Target, a bacterial peptidase M41 domain-containing protein: MAELEESIERVIAGPERKSRVISDEEKRIVAYHESGHTLVAAILPNTDPVHKVSIIARGAAALGYTLQLPTEDKYLTKESEILDTLCVLLAGRAAEEIIFNELSTGAQNDVERVTKLARNYVCKFGMSKTLGPQTFGRQQGNIFLGHDLVQEKEFSEKTAIEIDSEVSKIIKESYAKAKSLIEKNRDKLELLAKKLEEDEVLEADQILELLNLKKEKKEGSRKNNLVVGKETRQS

Starting design, a 75-residue minibinder: SKTRAQKYFLSKAEDLLEEAEEAEDVEAMQEKVKEFFEEMQDLNPNFTFFGLEMIPLLSKQDMVDLVRERVEDLQ

In silico complex, binder last:
Amino acid sequence: MAELEESIERVIAGPERKSRVISDEEKRIVAYHESGHTLVAAILPNTDPVHKVSIIARGAAALGYTLQLPTEDKYLTKESEILDTLCVLLAGRAAEEIIFNELSTGAQNDVERVTKLARNYVCKFGMSKTLGPQTFGRQQGNIFLGHDLVQEKEFSEKTAIEIDSEVSKIIKESYAKAKSLIEKNRDKLELLAKKLEEDEVLEADQILELLNLKKEKKEGSRKNNLVVGKETRQS
Amino acid sequence: SKTRAQKYFLSKAEDLLEEAEEAEDVEAMQEKVKEFFEEMQDLNPNFTFFGLEMIPLLSKQDMVDLVRERVEDLQ
């Protein structure tokens, strides 16, 4: 009786009710996704140092993160830092597209953050060259139905379209840059991802070694090898 | 030396770890853990986290381990 009922439930409810076991493919996807973040964060100049990258493949969950830690307190954020951050946020999805020619749902949070940051760049910080130094939209106070209808917008529908267009343009440009960086450094992405799959955690020194950022090959000599996070408290 | 943001998140992660270890309502605690990571990402744009939607799938022990690792990372 119980076995029959369970069989009927599985047929009717579909595979979503089955206990999920992390596949090697899902772990591989997470590893390449996080390696994309790590690679782009490590090579762009206006990012904080990469401290650690980790994946967690436990039971039904495939989790990962890339952690960058600032080396000092900063009270102002530069335009270049925002633009580099947009690239880093998009780098995980870019790695998935380049390596697998397919996207996963795990990047949804990154996409939401990119959209929010790009809108702030345009609407809150006034950094769009196209729209100039101004802000758009105000924090809504005590909002209820009638009040919302009166205060919902501070700008015309034409301006709203221009804002959306500018946000879309910035995201598109940042995504193209993230893909270009990953394509040009595909061998390093592969090294990171394979090592991350094996070890599940990579620390800053391991990341720098794998990316060859303390490069032996001539031009990038020791004299020009800047150790991220080695700066003293001079700034 | 730790930045102010790092100190802030370390303090919150330590409190969160204590709550997670003692949690009786695992679902409520999973939501608190998810909110912590969302706040960390909002206030520190250089932190990225894959699979936030999967936090409610974590067992209590995996959730505790996740938070503990963040305490260790921020120390």
């Amino acid at each position: 009786m119980a076995e029959l009922e369970e069989s009927i439930e599985r047929v009717i409810a579909g595979p979503e009710r089955k206990s999920r076991v992390i596949s090697d493919e899902e772990k591989r996807i997470v590893a390449y996704h996080e390696s994309g973040h790590t690679l782009v964060a490590a090579i762009l100049p206006n990012t904080d140092p990469v401290h650690k990258v980790s994946i967690i493949a436990r039971g039904a969950a495939a989790l990962g993160y890339t952690l960058q830690l600032p080396t000092e307190d900063k009270y102002l954020t530069k335009e270049s830092e925002i633009l580099d951050t947009l690239c880093v946020l998009l780098a995980g999805r870019a790695a998935e597209e380049i390596i697998f020619n397919e996207l996963s749902t795990g990047a949804q949070n990154d996409v939401e953050r990119v959209t929010k940051l790009a809108r702030n760049y345009v609407c809150k910080f006034g950094m769009s060259k196209t729209l100039g130094p101004q802000t758009f939209g105000r924090q809504q106070g005590n909002i209820f139905l009638g009040h919302d209808l009166v205060q919902e917008k501070e700008f015309s529908e034409k301006t709203a379209i221009e804002i959306d267009s500018e946000v879309s343009k910035i995201i598109k440009e940042s995504y193209a840059k993230a893909k270009s960086l990953i394509e040009k450094n595909r061998d390093k992405l592969e090294l990171l991802a394979k090592k991350l799959e094996e070890d599940e955690v990579l620390e800053a020194d391991q990341i720098l070694e794998l990316l060859n950022l303390k490069k032996e090959k001539k031009e990038g000599s020791r004299k020009n090898n800047l150790v991220v996070g080695k700066e003293t408290r001079q700034s | 030396s730790k930045t102010r943001a790092q100190k802030y998140f370390l303090s919150k992660a330590e409190d969160l770890l204590e709550e997670a270890e003692e949690a009786e309502d695992v679902e409520a605690m999973q939501e608190k853990v998810k909110e912590f990571f969302e706040e960390m990402q909002d206030l520190n744009p250089n932190f990225t986290f894959f699979g936030l939607e999967m936090i409610p799938l974590l067992s209590k022990q995996d959730m505790v381990d996740l938070v503990r690792e963040r305490v260790e990372d921020l120390q």

The site centres on the target strand carrying Leu63 to Gln68, which pairs with the binder's short strand, Phe47 to Phe50. Around it lie a target strand bearing Lys52 and Arg58, helices bearing His33 and Arg113, and a loop bearing Asp73. All structures and changes in binding described here are computed predictions, unconfirmed by measurement. Each variant is compared with the baseline, the best design up to that point.

The variant with p.Ala5Gly and p.Arg70Gln scores above the starting design and becomes the baseline. Binder position 5, in helix 1, loses a marginal contact with target Asp73. In helix 4, Arg70 hydrogen-bonds to target Tyr65, whereas Gln70 only grazes that ring and target Leu67. Binder Glu69 gains hydrogen bonds to target Ser54 and Tyr65, which may compensate, but neither replacement can be credited alone.

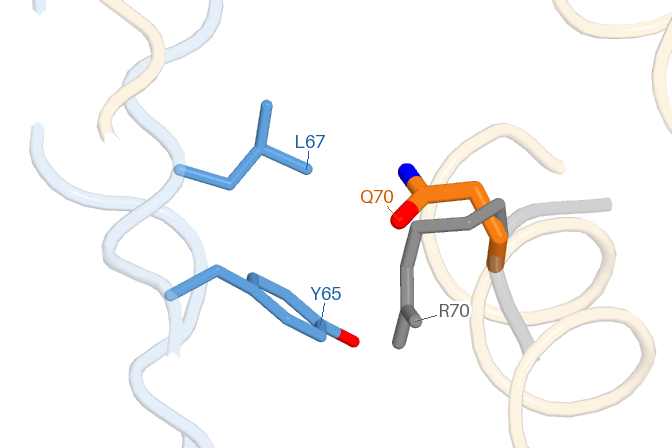
Replacement p.Arg70Gln near target Tyr65 and Leu67, with the old side chain gray, the new one orange and target residues blue. In every panel, a dashed line is a polar contact in that particular model; a bond that most other predictions lack is treated as absent in the text.

Together, p.Phe50Arg and p.Ile55Met have a neutral predicted effect, and the baseline stands. Arg50 keeps the strand pairing with target Gly64 and gives up packing on target Val30, but forms a salt bridge with target Glu96 and a hydrogen bond to target Ser104. Polar contacts plausibly offset the lost aromatic packing. Either residue at binder position 55 only brushes target Leu63.

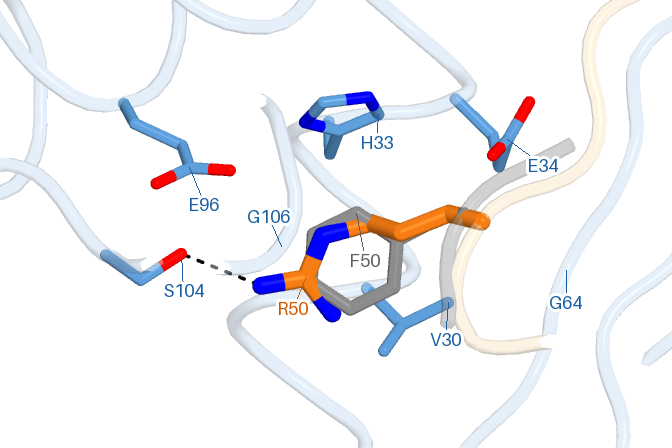
Replacement p.Phe50Arg among target Val30, His33, Glu96 and Ser104.

For p.Leu58Tyr with p.Asp65Gly, the predicted effect is negative. The binder's loop tyrosine retains contact with target Leu63 and adds hydrogen bonds to the backbone of target Arg58 and Ala61, yet binder Met54 loses its packing on target Ala62 and Leu63. Binder position 65 has no steady contact, though glycine there may destabilize helix 4.

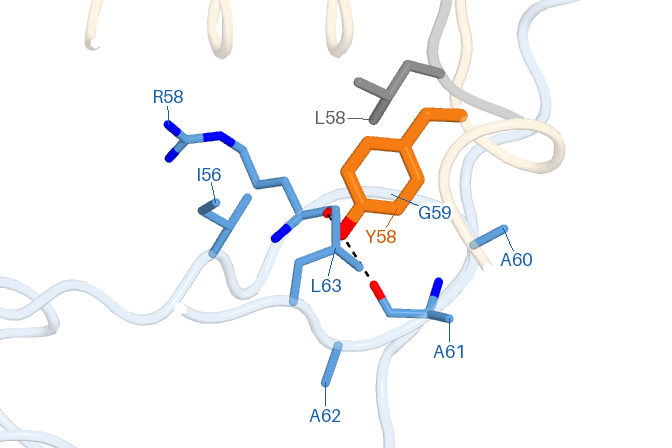
Replacement p.Leu58Tyr beside target Arg58, Ala61 and Leu63.

Combining p.Met40Gly and p.Thr48Ser gives a variant that scores below the baseline. Ser48 preserves the strand's contacts with target His37 and Thr66, and Gly40 loses only a faint touch on target Leu67. These changes explain little. The cost may be internal, since glycine favors helices less than methionine, and serine favors strands less than threonine.

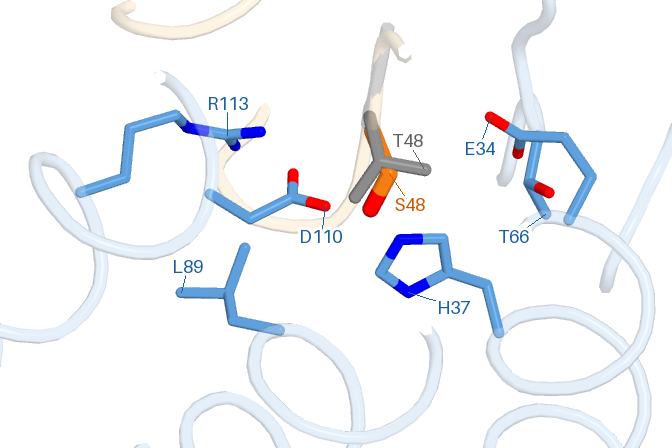
Replacement p.Thr48Ser next to target His37 and Thr66.

On its own, p.Ile55Val scores level with the baseline and is not retained. Both side chains in helix 3 lie at the fringe of target Leu63, so the missing methyl group probably has little to contribute.

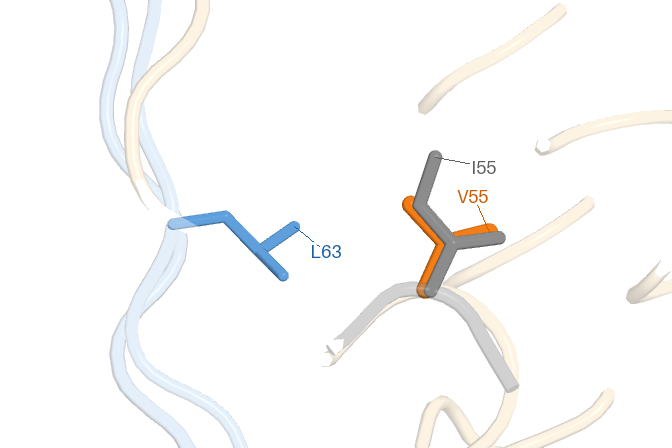
Replacement p.Ile55Val near target Leu63.

The predicted effect of p.Leu58Ile with p.Leu66Arg is strongly negative, and no reliable bound arrangement emerges. In the baseline, these binder leucines rest on target Leu63 and Ile56, respectively. A charge facing Ile56 could disrupt this nonpolar patch, as could altered branching at position 58, but the two cannot be separated.

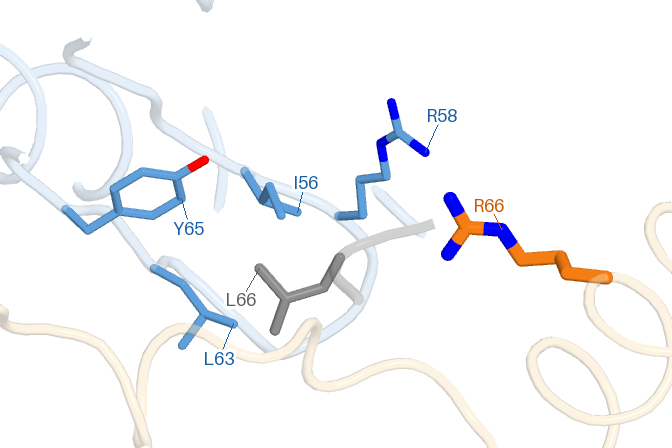
Replacement p.Leu66Arg, overlaid on the baseline pose, near target Ile56, Arg58 and Tyr65.

A variant carrying p.Thr3Gly and p.Asp62Val scores below the baseline. Near the binder's N terminus, Thr3 packs against target Pro70, Glu72 and Asp73, while glycine scarcely reaches Asp73. In helix 4, Val62 still touches target Arg58 but cannot form the aspartate's salt bridge. Either loss could account for the decline.

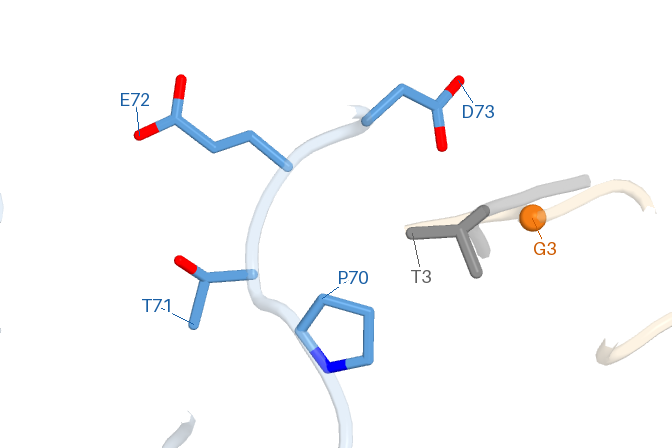
Replacement p.Thr3Gly at the target loop from Pro70 to Asp73.

With p.Pro45Lys and p.Phe47Leu, the design scores far below the baseline, and its placement on the target becomes uncertain. Both original residues make backbone hydrogen bonds to target Arg113, and the phenylalanine also covers target Tyr65 and Leu67. Losing proline's rigidity and the aromatic ring together may unsettle the entry into the binder strand.

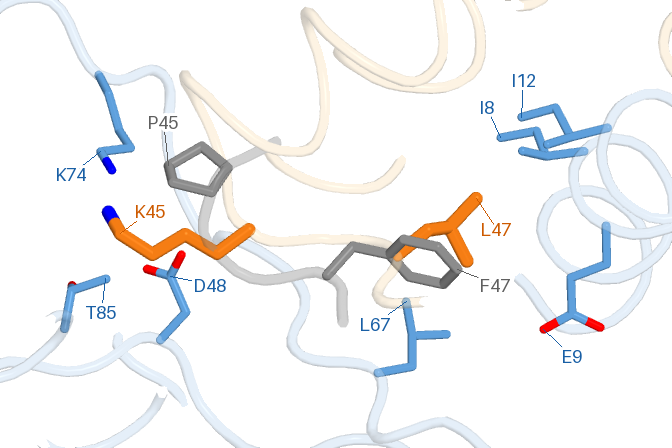
Replacements p.Phe47Leu and p.Pro45Lys, shown with target residues including Asp48, Leu67 and Thr85.

Pairing p.Thr3Asn with p.Glu69Trp has a negative predicted effect. Asn3 holds the target loop only loosely, and neighboring binder Arg4 loses contacts with target Asp73 and Tyr75. Trp69 reaches target Ile56 but forfeits the glutamate's hydrogen bonds to target Ser54 and Tyr65. Those two hydroxyls probably suit a carboxylate better than a bulky ring.

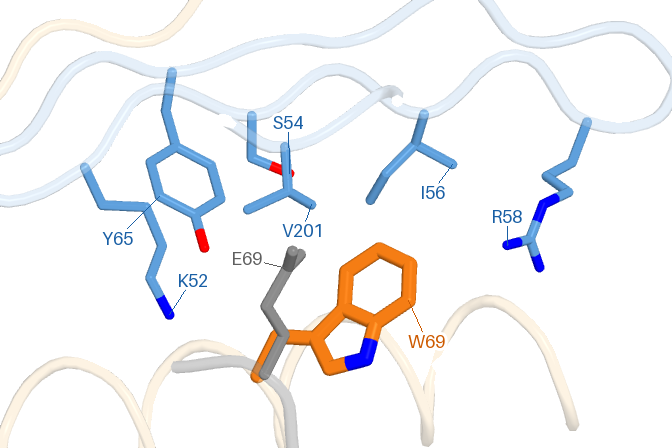
Replacement p.Glu69Trp near target Ser54, Ile56 and Tyr65.

The variant with p.Gln41His and p.Phe50Ala scores below the baseline. In helix 2, His41 keeps the contacts with target Arg113 and adds packing on target Asn109. Ala50 maintains the strand pairing but no longer packs on target Val30, His33 or Gly106. Unlike arginine, it offers no side-chain interactions in exchange, making it the likelier cause.

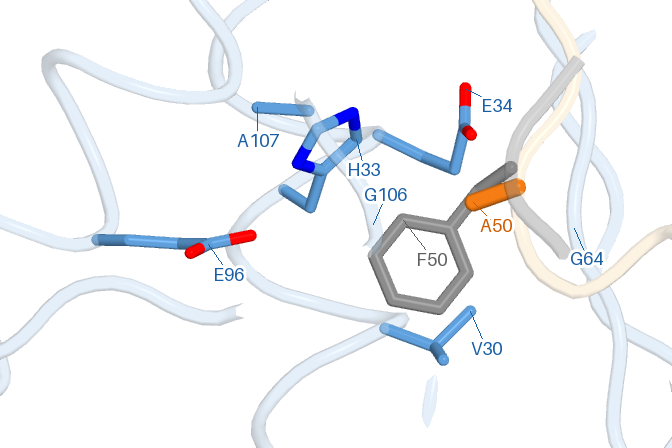
Replacement p.Phe50Ala among target Val30, His33, Gly64 and Gly106.

Introducing p.Arg4Glu and p.Gly5Ser leaves the prediction essentially unchanged, so neither is kept. Glu4 loses contact with target Tyr75 and brings a like charge close to target Asp73, but the backbone hydrogen bond to Asp73 survives. Ser5 has no steady partner. The arginine side chain therefore appears dispensable.

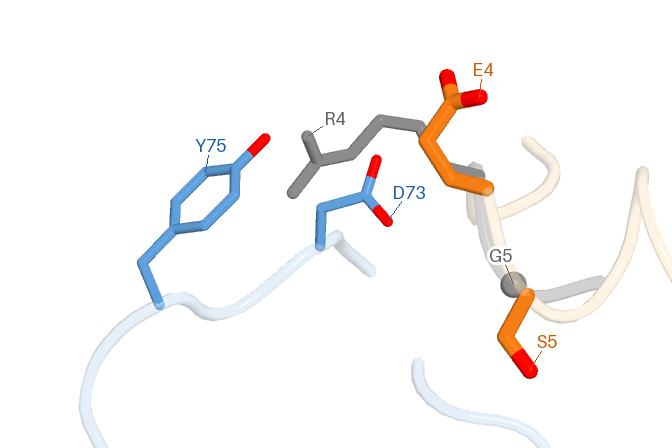
Replacements p.Arg4Glu and p.Gly5Ser near target Asp73 and Tyr75.

The predicted effect is negative for p.Met54Leu with p.Leu66Ile. In helix 3, Met54 lies across target Ala61, Ala62 and Leu63. The shorter leucine misses Ala62, and binder Leu57 loses target Ala60. Ile66 still meets target Ile56. Methionine's flexible reach may fit this stretch better, although isoleucine could also strain helix 4.

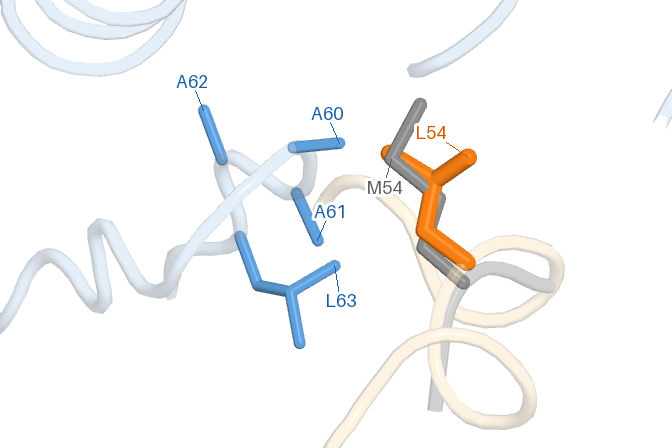
Replacement p.Met54Leu along target Ala60 to Leu63.

The single replacement p.Gln41Leu scores above the baseline and is carried forward. Leucine keeps the packing and backbone hydrogen bond with target Arg113 and extends onto target Asn109, while binder Thr48 gains hydrogen bonds to target Glu34 and Thr66. A nonpolar side chain plausibly suits the aliphatic portions of Arg113 and Asn109. Histidine also reaches both, but its effect is confounded by p.Phe50Ala.

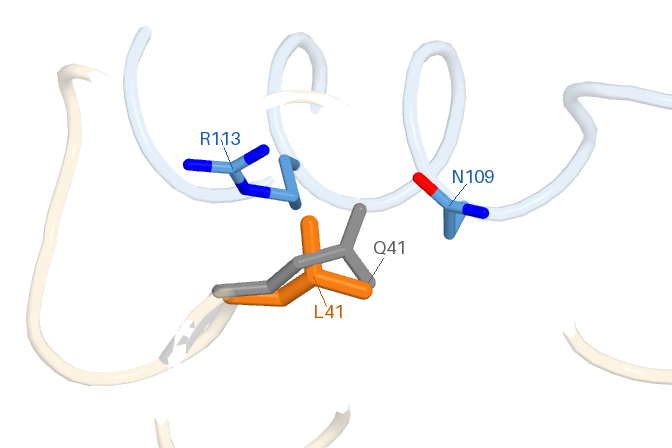
Replacement p.Gln41Leu against target Asn109 and Arg113.

Adding p.Asn44Leu and p.Gln70Ile has a positive predicted effect, and both enter the baseline. Loop position 44 keeps its backbone hydrogen bond to target Arg113, and binder Pro45 regains one lost with p.Gln41Leu. Ile70 packs on target Tyr65 without the hydrogen bond that glutamine makes in the preceding baseline model. Nonpolar contact with the ring thus seems sufficient, although the gain may come from either replacement.

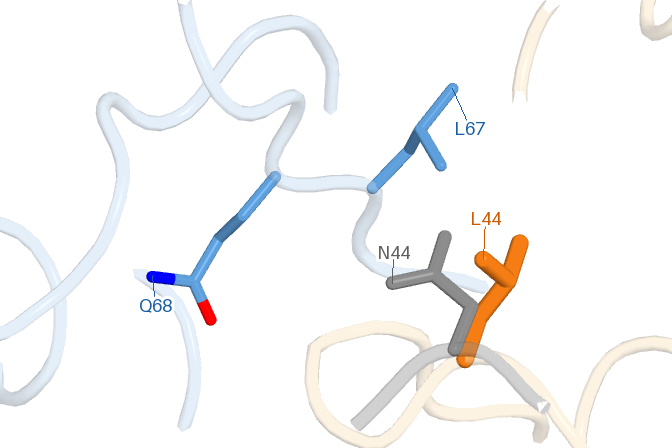
Replacement p.Asn44Leu near target Leu67 and Gln68.

With p.Asn46Thr alone, the predicted effect is neutral and the baseline is unchanged. Just before the binder strand, threonine keeps the backbone pairing and packing with target Gln68. It trades a hydrogen bond to target Asp48 for one to the Gln68 backbone, apparently an even exchange.

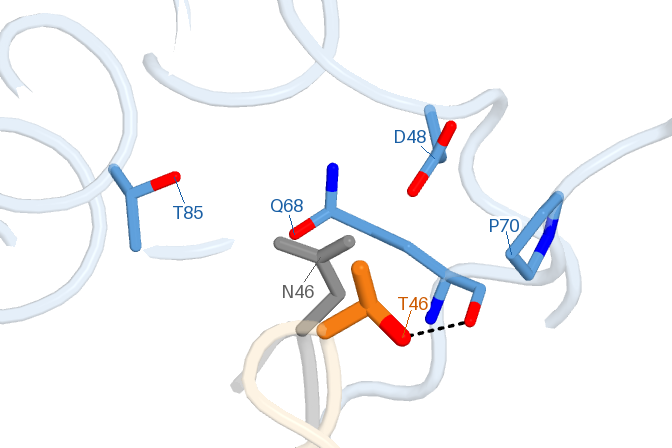
Replacement p.Asn46Thr near target Asp48 and Gln68.

When p.Asn46Thr is combined with p.Leu57Glu, the variant scores below the baseline. Thr46 again pairs with target Gln68, but Glu57 in helix 3 loses the leucine's packing on target Ala60, and binder Met54 loses target Ala62. Because p.Asn46Thr alone is neutral, the glutamate is the probable cause, its charge being a poor match for this alanine-rich surface.

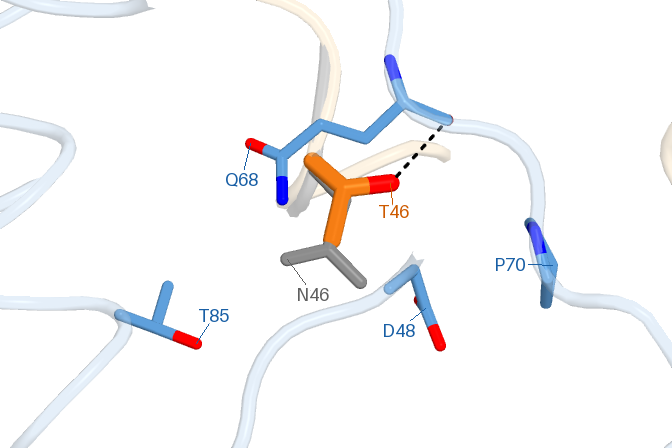
Replacement p.Asn46Thr in the double variant, near target Asp48 and Gln68.

The best design carries p.Ala5Gly, p.Gln41Leu, p.Asn44Leu and p.Arg70Ile. It scores far above the starting design, and its interface is predicted with confidence.

Final design: SKTRGQKYFLSKAEDLLEEAEEAEDVEAMQEKVKEFFEEMLDLLPNFTFFGLEMIPLLSKQDMVDLVREIVEDLQ

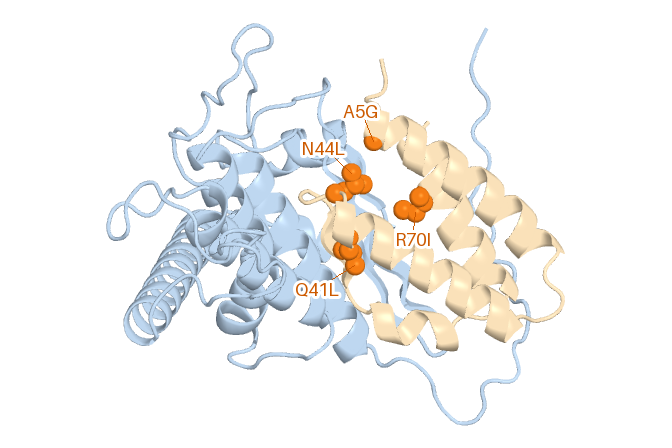
The final complex, with the target pale blue, the binder pale orange and side chains that differ from the start as orange spheres.

The predictions favor a binder strand paired with target Gly64 and Thr66, with Pro45 and Phe47 at its entry and a large side chain, phenylalanine or arginine, at position 50. They favor nonpolar residues around it: Leu41 against target Asn109 and Arg113, Met54, Leu57 and Leu58 along target Ala60 to Leu63, Leu66 on target Ile56, and Ile70 on target Tyr65. Binder Asp62 and Glu69 supply carboxylates for target Arg58 and the Ser54 and Tyr65 hydroxyls, while Thr3 fits the target loop around Asp73. Binder positions 4, 5, 46 and 55 tolerate the alternatives tried.

Much of this rests on paired replacements, so individual assignments remain tentative. With that caveat, the predictions argue against charges at binder positions 57 and 66, truncation at position 50, loss of the two carboxylates, glycine at helical positions 40 and 65, and disturbance of the Pro45 and Phe47 pair.